A lone phenylalanine, set in a loop among many charged and polar residues, was the most distinctive feature of the site. The target was ribosomal RNA small subunit methyltransferase E from Alphaproteobacteria, possibly just one domain of it, and the binder was a nanobody. Every structure and outcome here came from computation, and none was measured at the bench.

Target sequence: MSYKNIPRLYINKALKSDLEILLEVKDTHYLRNVLRLKDKNILRVFNGVDGEWEALILDRFCKKIKCVKKNKEQSFTEGPCLYFSLIKGHNLRWLLEKATELGVKELQPIITDRVNIRSFNYQKAVTHLKESSQVSERLDLPKLYQLKTLKEALLELKNKSQKAIFCNESRNDVYLSNYLTNNFSKKISFIVGPEGGFSDKEIKFIKAQPNIQSVKIHDRILRAETAVVLIISIYKNFLITESKVN

Starting nanobody: QVQLQESGGGLVQAGGSLRLSCAASGRTFDRLDMGWFRQAPGKEREFVTAIYGITDYTNYADSVKGRFTISRDNAKNTAYLQMNSLKPEDTAVYYCAGGLGGISELEEGFDYWGQGTQVTVSS

The predicted pose of the binder on its target:
């Protein structure tokens, strides 16, 4: 079996040579029942800090693993910060999973005027980040900040002197890819609204910020979670090509 | 391999202030949970505070809320414990601890430990 085909598991434990780790019940279930693994099978483990390790399953019930050797040094995903308005739970799960897979660096949930949901389940969200990182080649989890209001989030962007791109579906805005051709930066944030969009007050407030550029991303109106996939994909293509040209 | 080193301990009068530092080795500091534990003579080691790496949520033991503040400087790979309004009962060895994506007040939630630094608060 090639190394890429060996299953991956995120572990909340330090990883070092010959360390035996007792797995949590959910991980035991995943290995046994979903992946159909047993003793002497191999998996890849990572924890976001110690790199990627080969580990041996020590028993037929997958209760213990042993770290054998490090195969990859720790790396960190380069990518954008995504400011996203709260959306409904199943769409939120999809958004988090795809943003993680596509290489988002940081996630900032925000409350905006037209959200239907005003609370955020951090533990459930972190679980989705772990699951998405496990099934991709990612060695880290995105940073997931505490929920903020739009105003608080924009003030923090301004205080950090960070550029942000407001993804609004206005006909008069330039397309994102045209904007990035001459304005790409590794420290760009993106702002995406909820299903109902931003209020007129919010749009006026955002557009008044000198560090925020309004763009359009598509000729059709997109669902928030679809817009996120498109935005990160466009940004990552520029990031990859800019790294090689520079 | 993460290594942690505390500094800044010492003797201080009651009501005074002290800042502890915890320098972390490696390139992974911004993703670690950083915590502080303390052990007074003859007592079990107890949780003081933590700042969690994925969410930046901070948690404080009731005995130190409002007096202690945890922070971090990712550029310097250093966590800080600012201790204000110190009391004789704060006298302990203070340990820096690093964790991996858990939201825990328990020692088992932290896998990397410093050697400790003594804080003594005189009356």
């Amino acid at each position: 079996m090639s190394y890429k085909n060996i299953p991956r598991l995120y572990i909340n434990k330090a990883l070092k040579s010959d360390l035996e780790i007792l797995l949590e019940v959910k991980d035991t279930h995943y290995l046994r029942n979903v992946l159909r693994l047993k003793d002497k099978n191999i998996l890849r483990v990572f924890n976001g800090v110690d790199g990627e390790w080969e580990a041996l399953i020590l028993d037929r019930f997958c209760k213990k693993i042993k770290c054998v050797k490090k195969n990859k040094e720790q790396s960190f995903t380069e990518g954008p910060c995504l400011y996203f308005s709260l959306i409904k739970g199943h769409n939120l799960r999809w958004l988090l999973e795809k943003a993680t897979e596509l290489g988002v660096k940081e996630l900032q949930p925000i409350i905006t005027d037209r959200v239907n949901i005003r609370s955020f389940n951090y533990q459930k969200a972190v679980t989705h980040l772990k699951e998405s990182s496990q099934v991709s080649e990612r060695l880290d989890l995105p940073k997931l900040y505490q929920l903020k209001t739009l105003k608080e989030a924009l003030l923090e962007l301004k205080n950090k002197s960070q550029k942000a791109i407001f993804c609004n579906e206005s006909r008069n805005d330039v397309y994102l890819s045209n904007y990035l051709t001459n304005n790409f930066s590794k420290k760009i944030s993106f702002i995406v609204g909820p299903e109902g969009g931003f209020s007129d007050k919010e749009i006026k407030f955002i557009k008044a910020q000198p560090n925020i550029q309004s763009v359009k991303i598509h000729d059709r109106i997109l669902r928030a979670e679809t817009a996120v996939v498109l935005i990160i994909s466009i940004y990552k293509n520029f990031l990859i090509t800019e790294s090689k040209v520079n | 391999q993460v290594q942690l080193q505390e500094s800044g301990g010492g003797l201080v009068q009651a009501g005074g202030s002290l800042r502890l530092s915890c320098a972390a080795s490696g390139r992974t500091f911004d993703r670690l949970d950083m915590g502080w534990f303390r052990q007074a003579p003859g007592k079990e080691r107890e949780f003081v505070t933590a700042i969690y790496g994925i969410t930046d949520y901070t948690n404080y033991a009731d005995s130190v809320k409002g007096r202690f503040t945890i922070s971090r400087d990712n550029a310097k790979n250093t966590a800080y414990l600012q201790m204000n309004s110190l009391k004789p009962e704060d006298t302990a060895v203070y340990y820096c601890a690093g964790g991996l994506g858990g939201i825990s007040e328990l020692e088992e939630g932290f896998d990397y430990w410093g050697q400790g630094t003594q804080v003594t608060v005189s009356s």

Residues were numbered sequentially along each chain, not by an antibody scheme. In the starting model, the binder's CDR1 loop covered that phenylalanine, F76, with T28 and R31. CDR2 lay along target L141 to Q146, while CDR3 met target N12 to A14 and N47 to D50. Each variant was built on the running best and compared with it, and all replacements were in the binder.

## Variant 1: T28F, I54L, L100E

With T28F, I54L and L100E, the nanobody was predicted to bind far more weakly. Before, T28 had rested on target V49 and F76, I54 on L141, and L100 among N12, K13, A14, N47 and V49. The variant could not be placed reliably, so its contacts were unknown. A glutamate at 100 may have been costly in a partly nonpolar spot near target D50, but the three effects could not be separated.

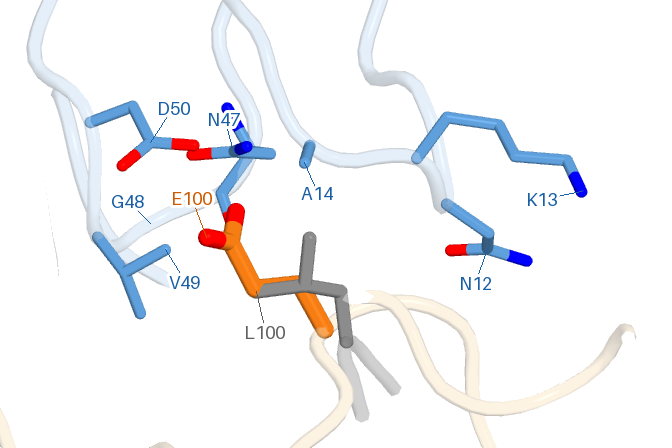
L100E overlaid on the earlier pose near target N12, K13, N47, V49 and D50, with the old side chain gray, the new one orange and target residues blue. Only one of the repeated predictions is pictured each time, with dashes for its possible hydrogen bonds; the text follows the consensus of the predictions, so the two can differ.

## Variant 2: L100V, G109Y

The CDR3 replacements L100V and G109Y gave tighter predicted binding. The shorter valine gave up target A14 but kept N12, K13, N47 and V49. G109 had made no lasting contact, whereas tyrosine reached target E24 with a hydrogen bond. That bond may have helped, though neither change was tested alone. Both entered the running best.

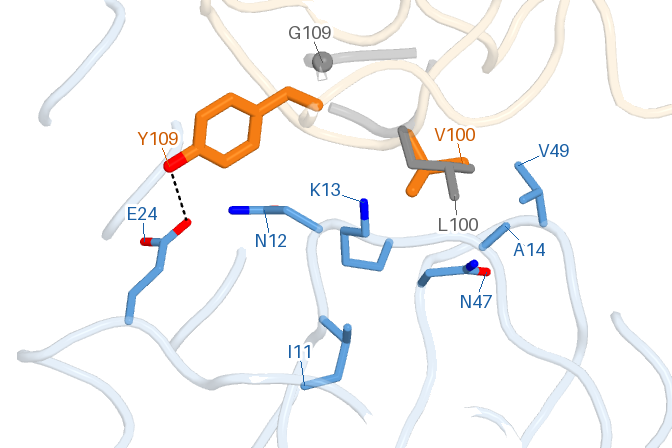
L100V and G109Y with target N12, K13, A14, E24, N47 and V49.

## Variant 3: T28Y, I103Y

A variant carrying T28Y and I103Y was predicted to bind more tightly. In CDR1, Y28 kept the threonine's contacts with target V49 and F76 and added Q74. In CDR3, Y103 stayed on target Q123 and extended to V126. Binder R31 also settled against target K143. The broad rings probably covered these mixed polar and nonpolar surfaces better than the smaller side chains had, and both were carried forward.

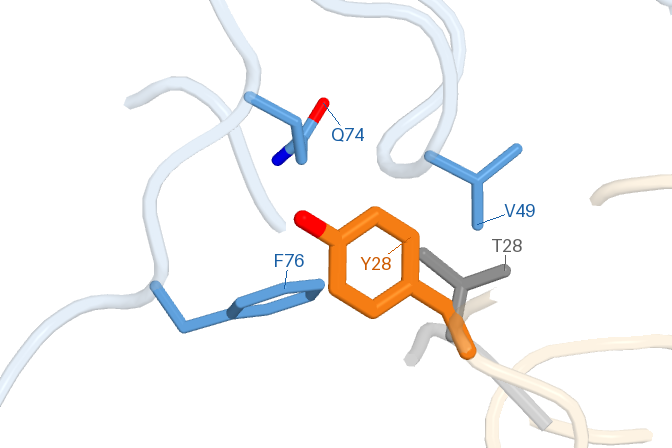
T28Y beside target V49, Q74 and F76.

## Variant 4: G101L, F110Y

Predicted binding weakened with G101L and F110Y, both in CDR3. L101 kept the glycine's backbone hydrogen bond to target K130 and added nothing, and position 110 had no lasting contact with either ring. Elsewhere, binder D30 gained a salt bridge to target K143, while G53 lost its hydrogen bond to that lysine and Y57 left Q146. These mixed changes did not clearly explain the decline, and the running best stood.

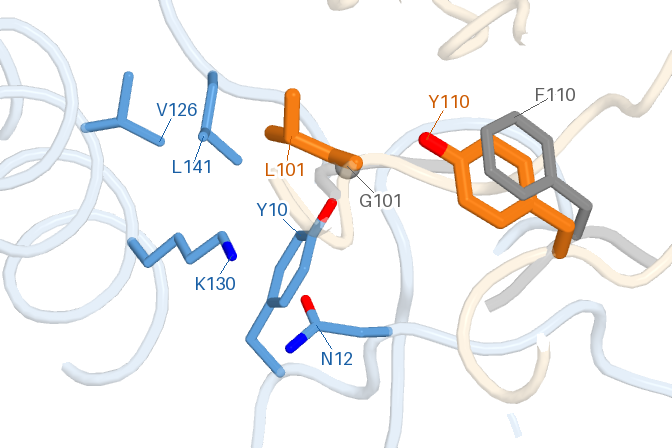
G101L and F110Y, shown with target Y10, N12, V126, K130 and L141.

## Variant 5: Y28R, Y57I, Y112F

Y28R, Y57I and Y112F together were predicted to bind far more weakly. They removed a tyrosine from each CDR: Y28 had lain on target V49, Q74 and F76, Y57 on Q146, and Y112 on A14. No trustworthy complex emerged. Disturbing all three loops at once may have left too little to hold the nanobody in place.

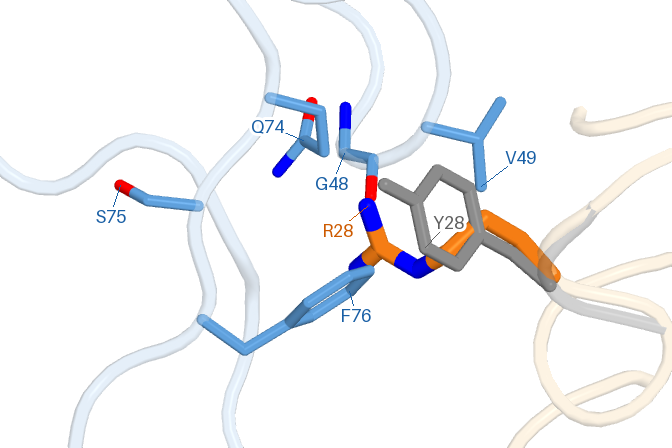
Y28R superimposed on the earlier pose near target V49, Q74 and F76.

## Variant 6: Y28S, G101T

The pair Y28S and G101T brought a large drop in predicted affinity. Serine stayed on target V49 and hydrogen-bonded to its backbone, but no longer reached Q74 or F76. T101 kept the backbone bond to target K130 and added packing against K130 and L141. Binder D30 and R31 lost contacts with target K143. Uncovering F76 was a plausible cost, although the threonine could have contributed.

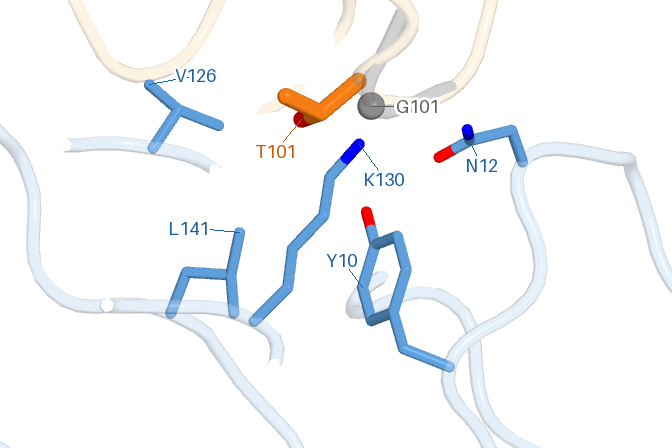
G101T among target Y10, N12, V126, K130 and L141.

## Variant 7: I54L, G101L, D111M

Combining I54L, G101L and D111M tightened predicted binding. The nanobody also moved on the target. L54 gave up the isoleucine's contact with target L141 and backbone bond with L144, and lay against E106. L101 exchanged its backbone bond to target K130 for packing among Y10, N12, V126 and K130. D111 had formed a salt bridge with target K13 and a hydrogen bond to the A14 backbone; the flexible, uncharged methionine instead lay along N12, K13 and N47.

In the new pose, binder D33 formed a salt bridge with target K143, while Y28 left V49 and R31 came near the like charge of target K105. I54L and G101L had each appeared in a weaker variant, so their value may have depended on this pose or on the methionine. All three joined the running best.

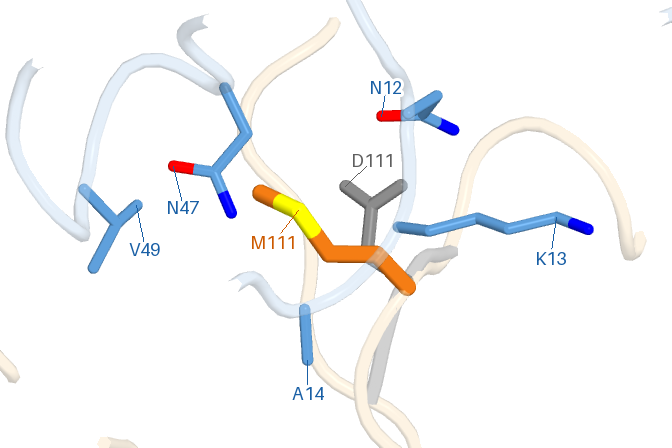
D111M with target N12, K13, A14, N47 and V49, the old binder overlaid on the new pose.

## Variant 8: Y57L, F110Y

Y57L with F110Y was predicted to bind much more weakly. In the running best, Y57 lay against target Y145, K148 and E156 and hydrogen-bonded to the last two. Leucine, which has no hydroxyl, ended up at target Y122 and Q146 as the pose changed. Y110 lost the phenylalanine's faint contact with target N12. The salt bridge from binder D33 to target K143 also broke, so the cost may have lain in the wider rearrangement.

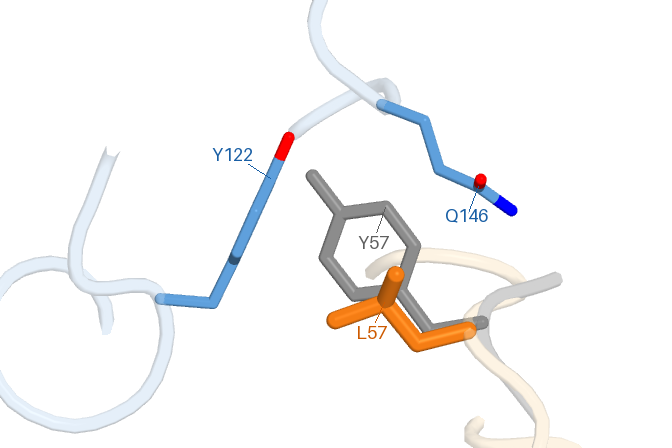
Y57L near target Y122 and Q146, with the old binder superimposed on the new pose.

## Variant 9: D30S, Y57L, L106K

For D30S, Y57L and L106K, modelled binding was far weaker. D30 had held no lasting contact, and serine only grazed target K143. L57 again went to target Y122 and Q146, and lysine at binder position 106 lost the leucine's contact with target Q123. The nanobody moved and lost the D33 salt bridge, much as in variant 8.

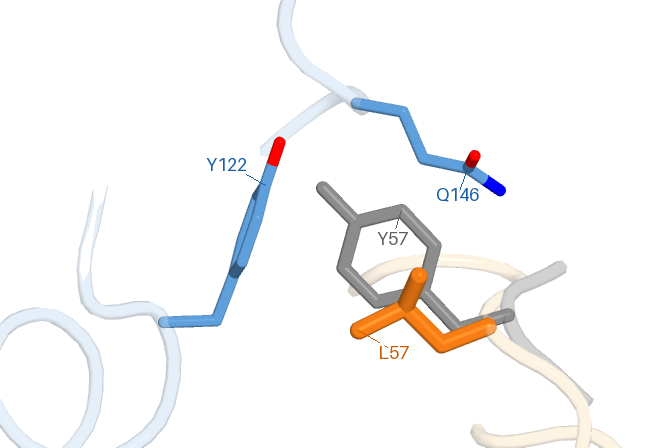
Y57L beside target Y122 and Q146, the old binder again overlaid on the new pose.

## Variant 10: D56G, Y57L, L106K

Predicted affinity fell sharply with D56G, Y57L and L106K. Position 56 had no persistent partner before or after. This time the pose held, but L57 kept none of the tyrosine's contacts with target Y145, K148 and E156, and K106 only brushed target Q123. A glycine next to the leucine may have loosened CDR2, though its effect was not isolated.

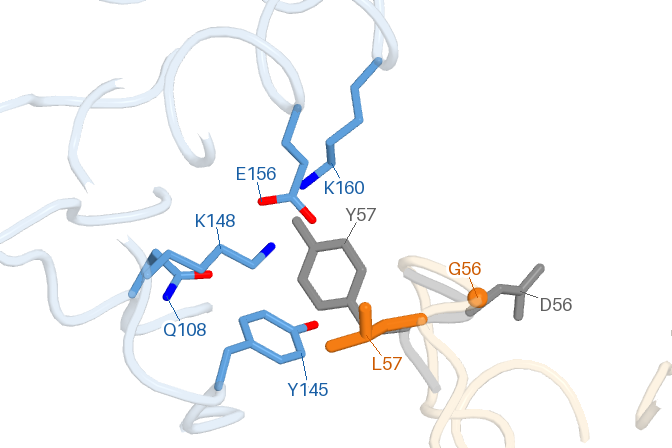
Y57L and D56G near target Y145, K148, E156 and K160.

## Variant 11: Y52E, Y112W

The variant with Y52E and Y112W was expected to bind far more weakly. Y52 had rested against target Y145, whereas glutamate only skimmed Y145 and Q146, and neighboring L54 and Y57 lost contacts too. W112 still covered target A14 and V49 but lacked the tyrosine's hydrogen bonds to N47 and D50. Either the lost ring contact or the missing hydroxyl could have mattered.

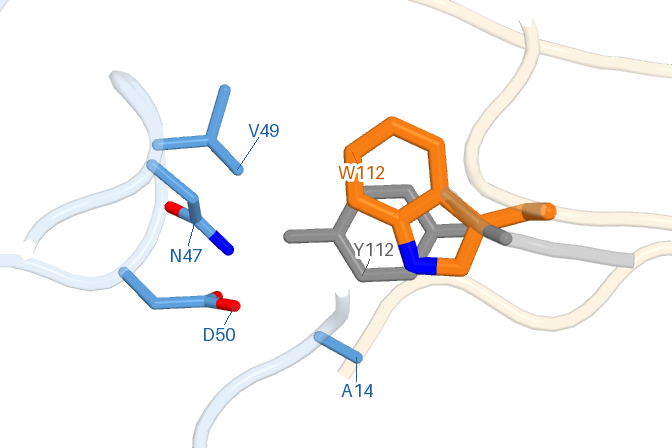
Y112W beside target A14, N47, V49 and D50.

## Variant 12: T55N, Y57S, Y109H

T55N, Y57S and Y109H weakened predicted binding. N55 kept the threonine's contact with target Y145 and gained packing and a hydrogen bond at Y122. S57, however, lost the tyrosine's partners and only grazed target Q146. Y109 had by then lain on target Y122 and V126, with a backbone bond to N12; histidine kept just a light touch on N12. The pose shifted and the D33 salt bridge broke, losses that apparently outweighed the gains.

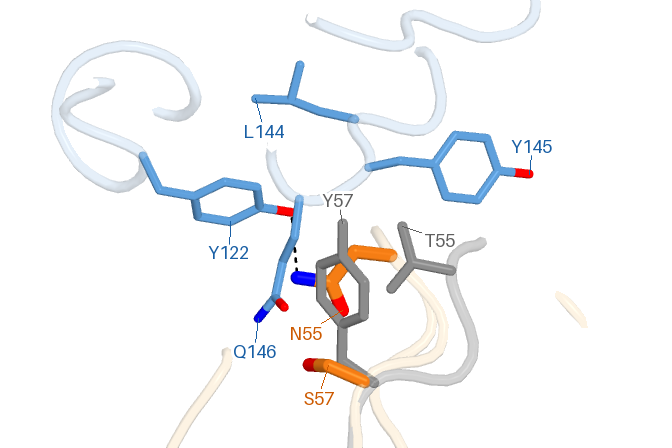
T55N and Y57S with target Y122, L144, Y145 and Q146, the old binder laid over the new pose.

## Variant 13: Y103D, Y112D

With Y103D and Y112D in CDR3, predicted binding was far weaker. Y103 had covered target Y122 and Q146, with a backbone bond to Y122, while aspartate merely brushed Q123. D112 kept none of the contacts with target A14, N47, V49 and D50. Short acids could hardly replace the rings, and D112 may have been repelled by D50. The nanobody again moved and lost the D33 salt bridge.

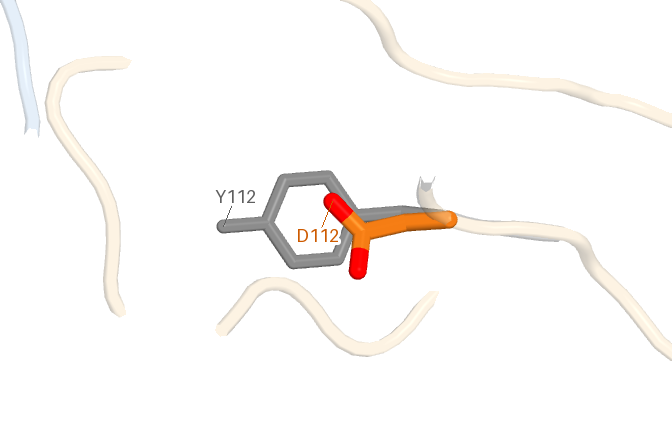
Y112D with the old binder overlaid on the new pose, where no target residue was close enough to draw.

## Variant 14: Y28G, L54R

Replacements Y28G and L54R were predicted to weaken binding. Glycine left target Q74 and scarcely reached F76. R54 kept the leucine's contact with target E106 and added a salt bridge to it, but binder Y52 came off target Y145, and Y109 lost its contacts with N12 and Y122. The favorable charge pair seemingly did not make up for the lost aromatic contacts.

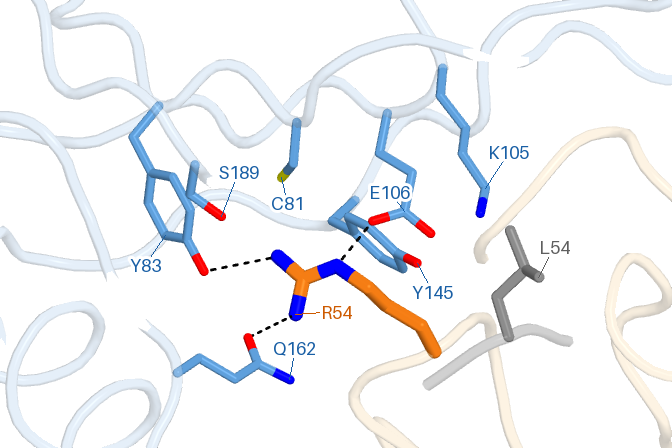
L54R near target Y83, K105, E106 and Y145.

## Variant 15: Y57L, S104I, F110Y

The nanobody with Y57L, S104I and F110Y was predicted to bind more tightly. L57 lost the tyrosine's hydrogen bonds but stayed against target E156. I104 lightly touched target Q146, where serine had had no lasting contact, and Y110 grazed N12 as phenylalanine had. The pose held, and binder R27 gained a salt bridge to target E73.

This variant differed from the much weaker variant 8 only by S104I, so the isoleucine made the difference in that background. Its slight contact did not explain so large an effect; a branched side chain may have steadied CDR3. All three replacements were kept.

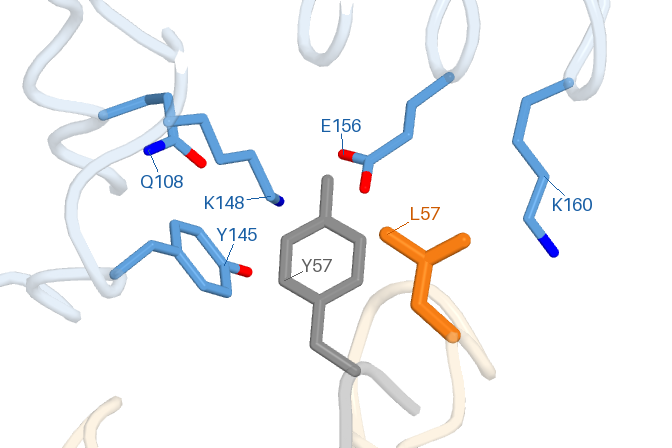
Y57L with target Y145, K148, E156 and K160.

## Variant 16: R31Y, D33W, Y112D

R31Y, D33W and Y112D led to far weaker predicted binding. R31 had lain on target F76 with a salt bridge to E78, D33 had paired with K143, and Y112 had hydrogen-bonded to N47 and D50. None of the new side chains could make the same salt bridges or cover the same ground, which may be why the variant could not be placed reliably.

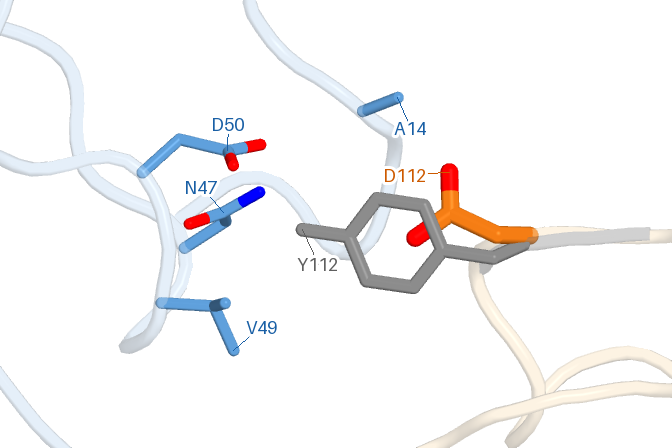
Y112D overlaid on the earlier pose near target A14, N47, V49 and D50.

## The final design

Variant 15 was the best overall, with a confidently modelled interface and far tighter predicted binding than the start. It carried T28Y, I54L, Y57L, L100V, G101L, I103Y, S104I, G109Y, F110Y and D111M.

Final nanobody: QVQLQESGGGLVQAGGSLRLSCAASGRYFDRLDMGWFRQAPGKEREFVTAIYGLTDLTNYADSVKGRFTISRDNAKNTAYLQMNSLKPEDTAVYYCAGGVLGYIELEEYYMYWGQGTQVTVSS

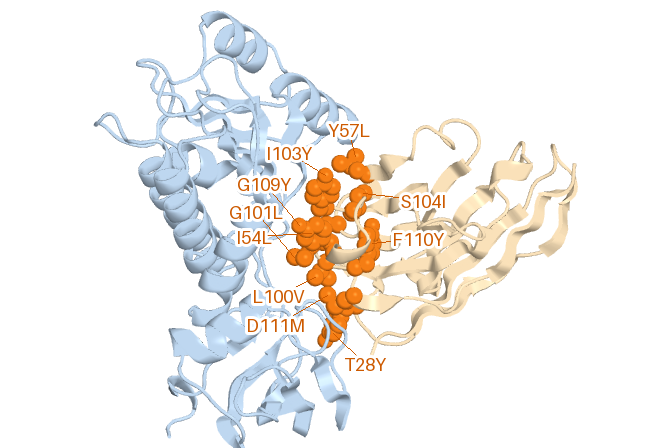
The final complex, with the target pale blue, the binder pale orange and the side chains that differ from the start as orange spheres.

## What the predictions favored

The predictions favored tyrosines at several binder positions: Y28 on target Q74 and F76, Y52 on Y145, Y103 on Y122 and Q146, and Y112 on A14 and V49, where it also hydrogen-bonded to N47 and D50. Y109 was retained too, bonding to target N12 through its backbone. CDR1 supplied complementary charges, with R27 at target E73, R31 at E78 and D33 at K143.

Nonpolar side chains suited the other changed contacts: L54 against target K105, E106 and K143, V100 and L101 in CDR3, and M111 along target N12, K13 and N47. Position 57 favored tyrosine unless I104 was present, when leucine was accepted alongside Y110.

The predictions argued against small residues at 28, acids at 52, 100, 103 or 112, and any of the tested replacements of Y112. Variants that broke the salt bridge from binder D33 to target K143 were all predicted to bind more weakly. Because every variant carried several replacements, these preferences were firmer for the combinations than for any single position.